# Nanobody Side Chains at a DUF2262 Interface

Target, a DUF2262 domain-containing protein: MARFNFTQDPEEPDLWAAENVPAGDGRPPIHVMIQTDGEEPDSGASKVVKGIIDNLDDHILAAAEFLLDNYSYEHCKKLGIEDDQLLQEETAEAMAEKAVLRALWLFDEDGDGYELWFTLPWDPVHTYDVEFEDGAPVSCSVND

Starting nanobody (VHH): EVQLVESGGGLVQAGGSLRLSCVASGIWASTDIMAWYRQPPGNERDWVATIILDTTYYADSVKGRFTVSRDNAKNTLYLQMNSLEPEDTATYYCWDFINRIWGQGTLVTVSS

The two are predicted to dock like this:
Amino acid sequence: MARFNFTQDPEEPDLWAAENVPAGDGRPPIHVMIQTDGEEPDSGASKVVKGIIDNLDDHILAAAEFLLDNYSYEHCKKLGIEDDQLLQEETAEAMAEKAVLRALWLFDEDGDGYELWFTLPWDPVHTYDVEFEDGAPVSCSVND
Amino acid sequence: EVQLVESGGGLVQAGGSLRLSCVASGIWASTDIMAWYRQPPGNERDWVATIILDTTYYADSVKGRFTVSRDNAKNTLYLQMNSLEPEDTATYYCWDFINRIWGQGTLVTVSS
């Protein structure tokens, strides 16, 4: 079983995080956060995180459907964004190739709810947080 | 707990240069995804530049004059500001996208 080096936030004792978590070939490492009841995340929580990471391609592709709701080629062109930074086709596959996963936030140790946080190359001022419930994406929030 | 501390601000004549630093500290500190913003007196905070790993982005008003960089070993973000104009007068803040925390700011005053 993969083990993660979670450390507790001294100012928010229910919050634990692991940094530089490997996210698979070709992806930058990610930040993983877990909300607990103040106790250290157990092996069950580690299994939940590992399960998400082992299936990141499917998660990212599913998230991309929701990221597309925040994309407009015509709007990006009006802002002067260069074509090589934009989607050539407005598909989940194309969005998944451009979106960069930065963080995973587990709302609890059972993994019933979590978020994946992305950056998009045409938006240098926001993160895009895709919420998952029971392994499926349900919404996308734009955060500064 | 992450803290961001900006430094390097001051009074400079138009056409001059300054280099700002933002030191990130704390157990989860990183310079991988960070930005510079500025708040002119009496105005809203405006985006200046972002660095995401090795990629940099700039607001149109500073392109060609400002350069953002990082030294990951020192957990420090830099902003090199050249050809300064009075319109660049502002308090400059760094922002950490992951930890979602602002620094305290450093004041830059550009006199004519």

The target site spans strands bearing Ala17, His31, Arg102, Trp117, Thr119 and Asp129, together with loops that include Thr7 to Glu11 and Pro121 to His126. The nanobody meets it with its three binding loops, CDR1, CDR2 and CDR3, and some framework residues.

Numbering is sequential along each chain and follows no antibody scheme. Below, residues belong to the binder unless marked as the target's. All structures and changes in binding are computed, not measured. Each trial modifies the running best, initially the starting nanobody, and is compared with it.

## Trial 1

Problem: Classify the predicted effect of Ile52Tyr on binding as increased, decreased, or unchanged.

Solution: Greatly decreased. Ile52 in CDR2 rests against target Thr119, whereas the tyrosine variant cannot be placed reliably. The aromatic ring may be too bulky here.

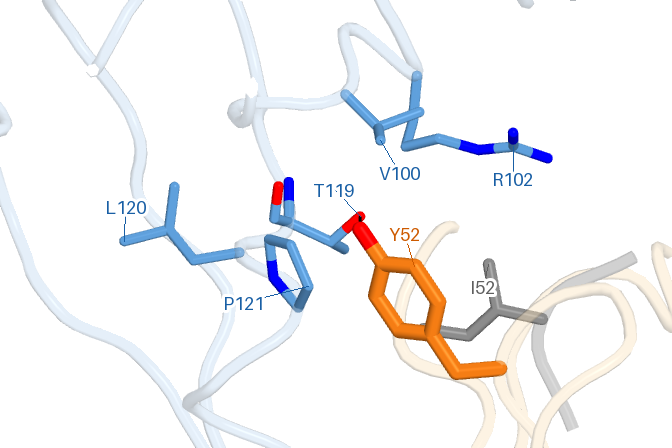
Ile52Tyr near target Arg102 and Thr119, with the old side chain gray, the new one orange and target residues blue. In every panel, a dashed line is a polar contact in that particular model; the text follows the consensus of the predictions, so the two can differ.

## Trial 2

Problem: Would Ile27Trp be expected to make this nanobody worse at binding or better?

Solution: Neither, so it is not kept. In CDR1, Ile27 touches target Thr7. Tryptophan spreads across target Thr7 to Pro10, Leu15 and Ala17, but Trp28 loses its hydrogen bond to target Thr7 and its packing against Asp9 and Leu15. Gains and losses plausibly cancel.

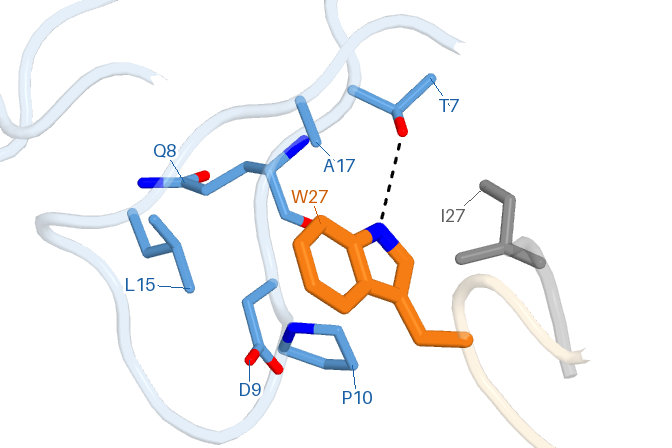
Ile27Trp beside target Thr7 to Pro10.

## Trial 3

Problem: Assume Trp28Gly is introduced. Is binding predicted to drop?

Solution: Yes, steeply. Trp28 in CDR1 covers target Asp9, Leu15 to Ala17 and His31, and hydrogen-bonds to target Thr7 and Glu19. With glycine, no convincing complex emerges, probably because that broad packing surface is gone.

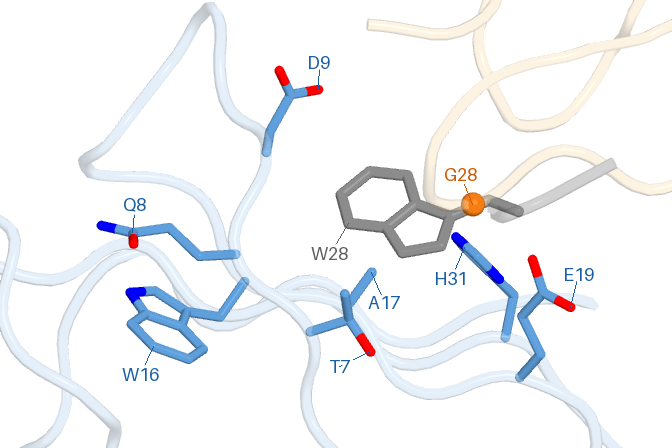
Trp28Gly near target Trp16, Ala17 and His31.

## Trial 4

Problem: Is Ala29Phe + Ile33Glu + Thr50Gly deleterious to predicted binding?

Solution: Yes, severely. In CDR1, Ala29 grazes target Glu19 and Ile33 leans on target Arg102, while Thr50 in CDR2 hydrogen-bonds to the backbone of target Pro124. The variant's placement is uncertain, and no single replacement can be blamed.

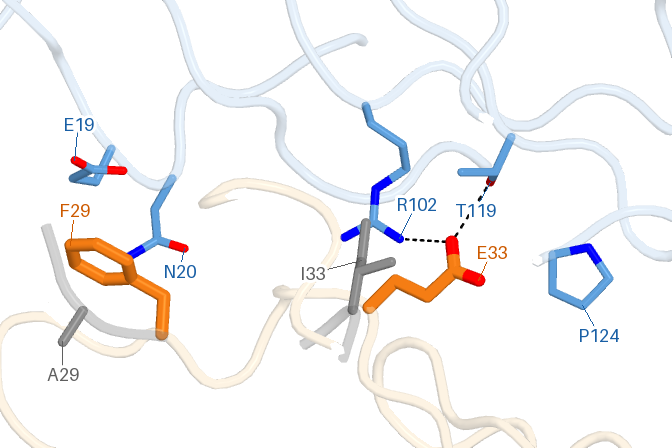
Ile33Glu and Ala29Phe with target Glu19 and Arg102.

## Trial 5

Problem: Does Ile98Gln sacrifice predicted binding strength?

Solution: Yes, a great deal. Ile98 in CDR3 sits against target His31. Glutamine instead meets target His126, with the nanobody bound differently. This suggests that isoleucine's nonpolar packing helps set the orientation.

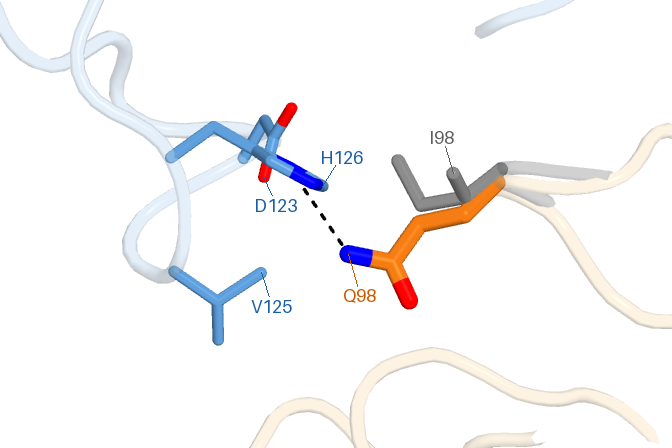
Ile98Gln near target His126, with the old binder laid onto the new pose.

## Trial 6

Problem: Classify computed binding after Phe97Val as increased, decreased, or unchanged.

Solution: Sharply decreased. Phe97 in CDR3 lies across target Val125, His126 and Thr127. Valine only brushes the last, and Ile52 loses target Thr119. Although hydrophobic, valine seems too short to substitute for the ring.

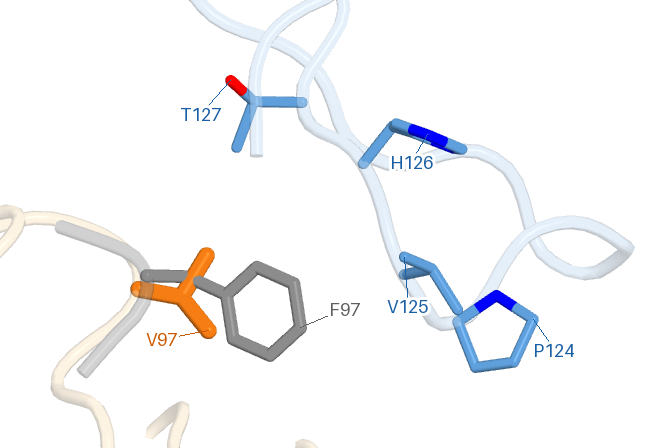
Phe97Val beside target Val125, His126 and Thr127.

## Trial 7

Problem: Would Trp28Asn + Ile52Tyr make modelled binding worse or better?

Solution: Far worse. No dependable arrangement replaces the one with Trp28 around target Ala17 and Ile52 on target Thr119. Ile52Tyr is already damaging alone, so this trial cannot establish asparagine's effect.

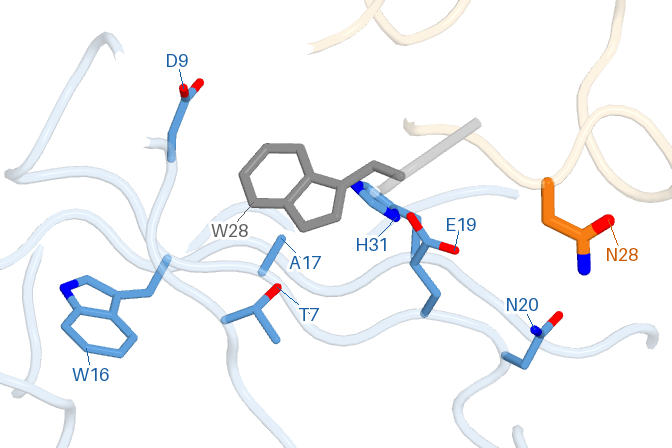
Trp28Asn, laid onto the earlier pose, near target Ala17 and His31.

## Trial 8

Problem: Assume Tyr57Asn + Ile98Leu + Arg100Thr is introduced. Is binding predicted to drop?

Solution: Yes, it is predicted to drop. The nanobody repositions. Residue 57 in CDR2 loses target Pro121 and Pro124, and residue 98 moves from target His31 to His126. In CDR3, Arg100's contacts, including a salt bridge to target Asp129, give way to a threonine hydrogen bond with target His75. Any of these could contribute.

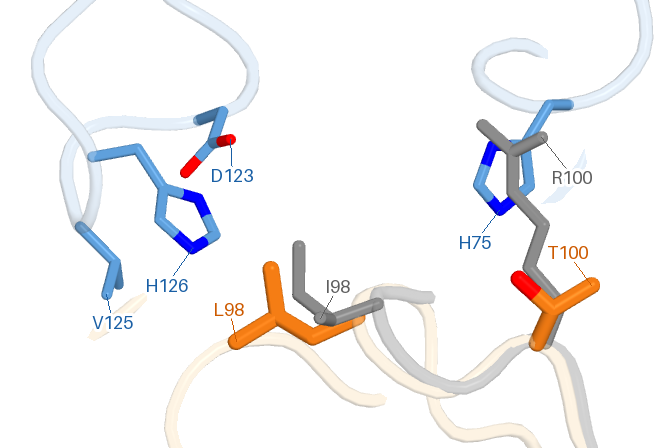
Arg100Thr and Ile98Leu near target His75 and His126, with the old binder laid onto the new pose.

## Trial 9

Problem: Is Ile27Val + Leu53Phe + Arg100Met predicted to be deleterious to binding?

Solution: Yes, highly so, and the complex is poorly defined. Originally, Ile27 touches target Thr7 and CDR2's Leu53 touches target Pro28. Uncharged methionine cannot reproduce Arg100's salt bridge, a plausible cause that is not tested alone.

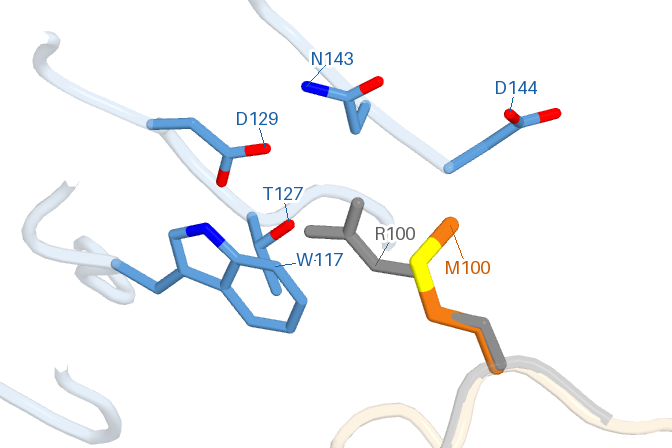
Arg100Met, laid onto the earlier pose, near target Trp117 and Asp129.

## Trial 10

Problem: Does Ile98Val sacrifice computed binding strength?

Solution: Yes, heavily. Valine contacts target His126 in place of His31. Framework Trp47 gains target Leu79, but Ile52 leaves target Thr119 and Arg100 loses its hydrogen bond to target Thr127. Glutamine, leucine and valine variants all make the same histidine switch, suggesting that isoleucine's shape matters beyond its hydrophobicity.

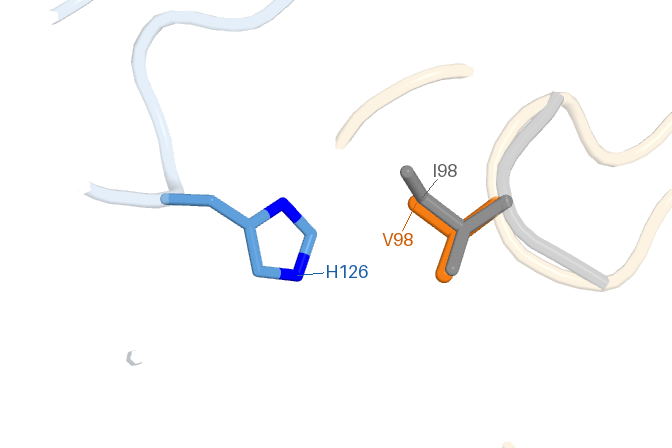
Ile98Val near target His126, with the old binder laid onto the new pose.

## Trial 11

Problem: Classify predicted binding after Ile52Glu + Tyr57Trp + Arg100Lys as increased, decreased, or unchanged.

Solution: Greatly decreased, with no trustworthy placement. Glutamate brings charge to the packing site at target Thr119, and tryptophan removes the tyrosine that hydrogen-bonds to target Pro121. Lysine keeps arginine's charge but lacks its flat hydrogen-bonding group. Their effects cannot be separated.

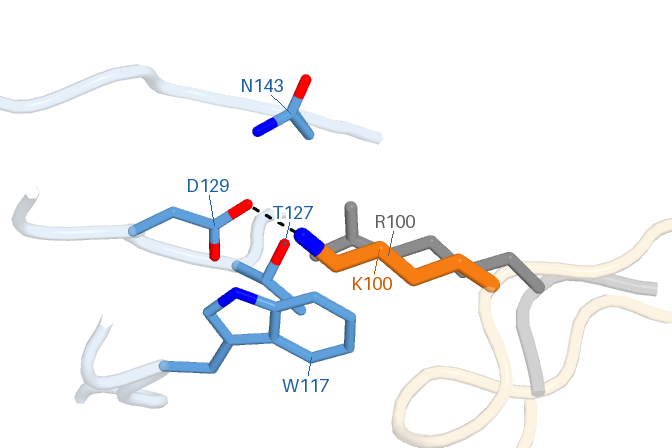
Arg100Lys near target Trp117, Thr127 and Asp129.

## Trial 12

Problem: Would Trp28Asn alone make predicted binding worse or better?

Solution: Much worse. As with glycine, the nanobody has no clear binding orientation. Both results suggest that the target surface around Ala17 and His31 needs a large ring.

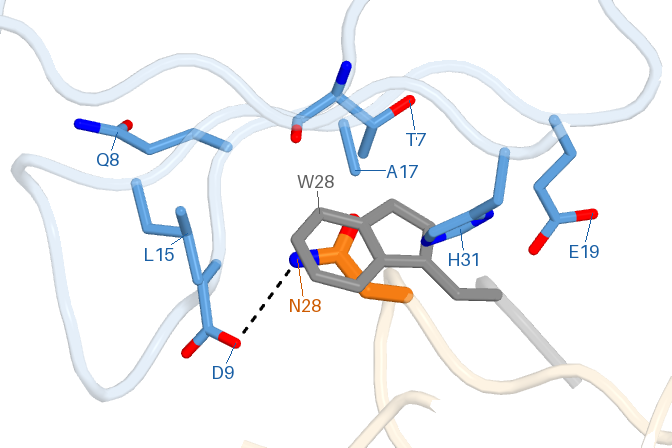
Trp28Asn near target Leu15, Ala17 and His31.

## Trial 13

Problem: Assume Ile33Leu is introduced. Is binding predicted to drop?

Solution: No, it is predicted to rise, and this becomes the running best. Leucine keeps the contact with target Arg102 and adds Thr119, although Trp28 loses target His31. Branching farther from the backbone may fit this spot better.

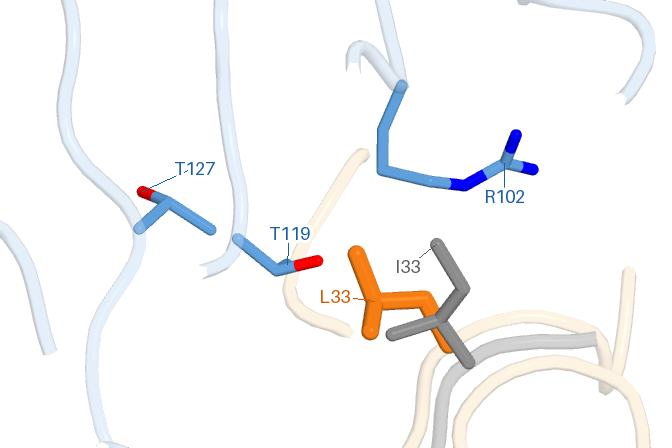
Ile33Leu beside target Arg102 and Thr119.

## Trial 14

Problem: Is Ile27Trp + Thr31Ile + Ile52Leu deleterious to modelled binding?

Solution: No, it is roughly neutral and is not carried forward. Trp27 again takes over target Thr7, Asp9 and Leu15 from Trp28, which gains target His31 and Met33. Leu52 retains target Thr119 and adds Arg102. Position 31 in CDR1 makes no lasting contact either way.

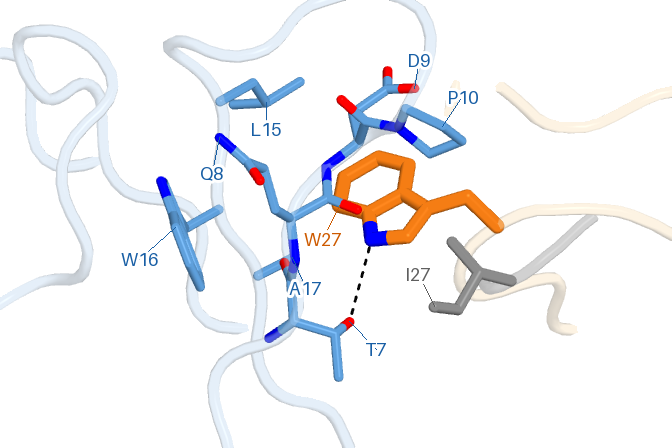
Ile27Trp with target Thr7 to Pro10 and Leu15 to Ala17.

## Trial 15

Problem: Does Asp32Tyr sacrifice predicted binding strength?

Solution: Yes, by a wide margin. Asp32 in CDR1 only skims target Asn20, His31 and Arg102, yet the variant finds no reliable fit. Such light contacts do not explain the loss, though added bulk or lost negative charge near the arginine might.

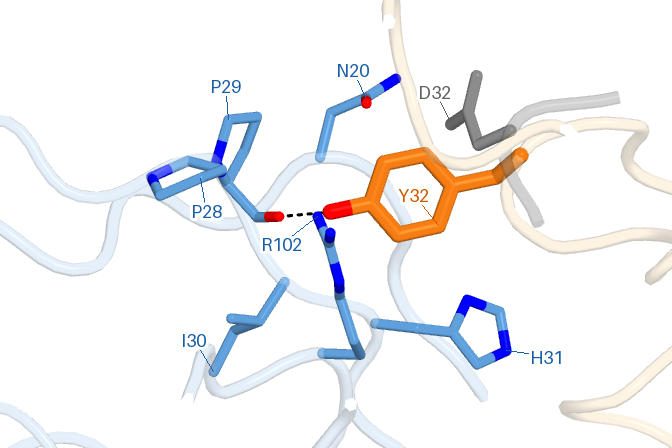
Asp32Tyr near target Asn20, His31 and Arg102.

## Trial 16

Problem: Classify expected binding after Ile27Trp + Asn99Leu as increased, decreased, or unchanged.

Solution: Increased, and both replacements join Ile33Leu in the running best. Where isoleucine touches target Thr7, Trp27 hydrogen-bonds to target Asp9 and covers Pro10, Leu15 and Ala17. Trp28 trades target Thr7, Asp9 and Leu15 for His31. Asp32 gains a hydrogen bond to that histidine, and Ile98 reaches target Met33.

Earlier trials containing Ile27Trp are neutral, so Asn99Leu may contribute. However, neither side chain at this CDR3 position steadily touches the target, leaving its role unexplained.

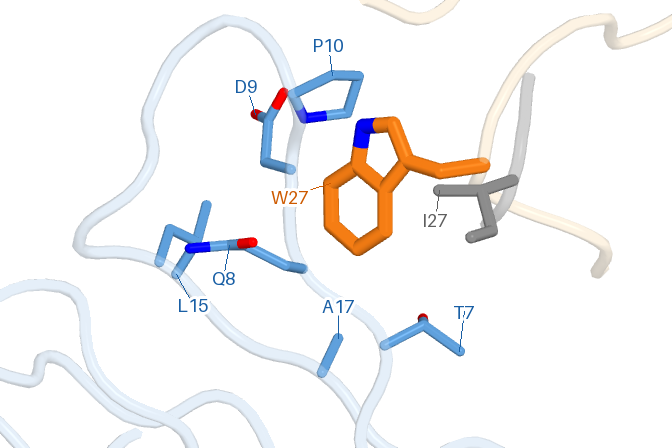
Ile27Trp near target Asp9, Pro10 and Leu15.

## Trial 17

Problem: Would Trp28Tyr + Ile52Leu + Leu53Asp make computed binding worse or better?

Solution: Better, and all three are carried forward. Tyr28 preserves ring packing against target Ala17, Glu19 and His31, and hydrogen-bonds to target His31 and the backbone of Ala18 and Glu19. Leu52 stays on target Thr119. Asp53 exchanges leucine's packing against target Pro28 and Arg102 for a salt bridge to that arginine, while Asp32 loses its own bridge to it.

Elsewhere, Arg100 gains a hydrogen bond to target Asn143, Leu33 leaves target Thr119, and Tyr57 stops packing against target Pro121. The new polar contacts may outweigh the losses, but no replacement earns the credit alone.

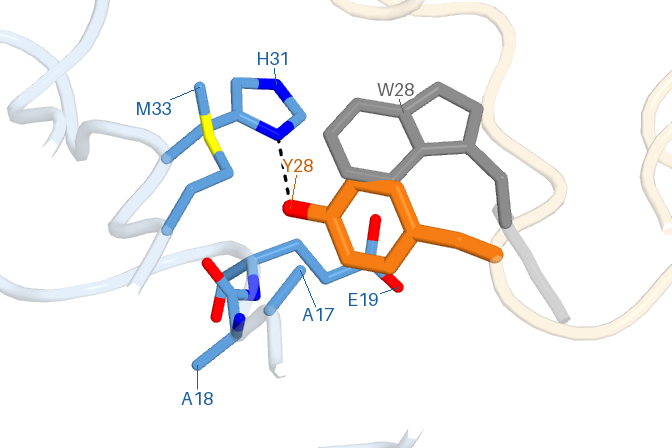
Trp28Tyr beside target Ala18, Glu19 and His31.

## Trial 18

Problem: Assume Trp27Ile is introduced. Is binding predicted to drop?

Solution: Yes, it is predicted to drop, so Trp27 stays. Tryptophan spans target Thr7 to Pro10, Leu15 and Ala17, while isoleucine reaches only Pro10. Tyr28 also loses its hydrogen bonds to the target backbone. Given the neutral exchange in Trial 2, Trp27's value appears to depend on context, perhaps because Trp28 can cover part of that surface and Tyr28 does not.

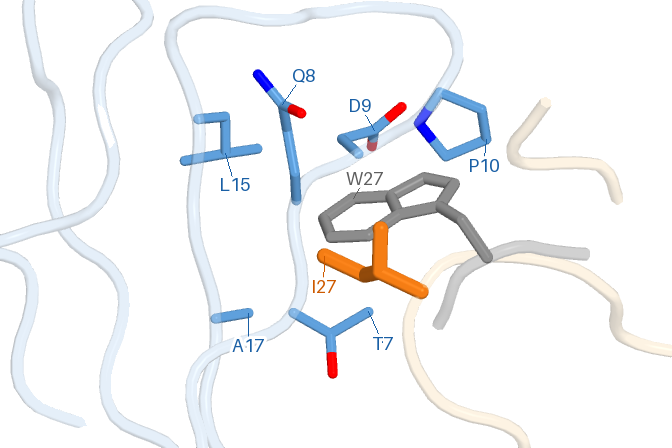
Trp27Ile near target Pro10, Leu15 and Ala17.

## What this target wants

The best design comes from Trial 17 and carries Ile27Trp + Trp28Tyr + Ile33Leu + Ile52Leu + Leu53Asp + Asn99Leu. It is predicted to bind far better than the start, with a confidently modelled interface.

Final sequence: EVQLVESGGGLVQAGGSLRLSCVASGWYASTDLMAWYRQPPGNERDWVATILDDTTYYADSVKGRFTVSRDNAKNTLYLQMNSLEPEDTATYYCWDFILRIWGQGTLVTVSS

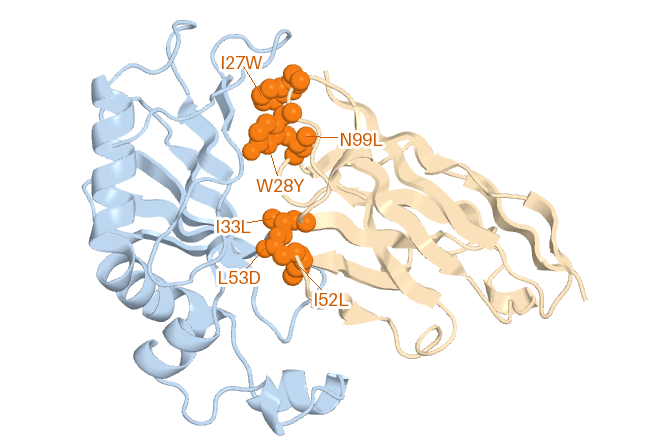
The final complex, with the target pale blue, the binder pale orange and side chains that differ from the start as orange spheres.

In CDR1, the predictions favor neighboring aromatics: Trp27 over the target's Thr7 to Pro10 loop, and Tyr28 packing and hydrogen-bonding around target Ala18, Glu19 and His31. Near target Arg102 and Thr119, they favor leucine at 33 and isoleucine or leucine at 52, with Asp53 offering a complementary charge. Support for Tyr28, Leu52, Asp53 and Leu99 comes only from combined replacements.

In CDR3, they favor keeping Phe97's ring against target Val125 and Thr127, Ile98's shape against target His31, and probably Arg100 opposite target Asp129. Trp47, Thr50 and Tyr57 complete the interface around target Pro124.

The predictions argue against small residues at 28, tyrosine at 32 or 52, valine at 97, and even conservative trimming at 98.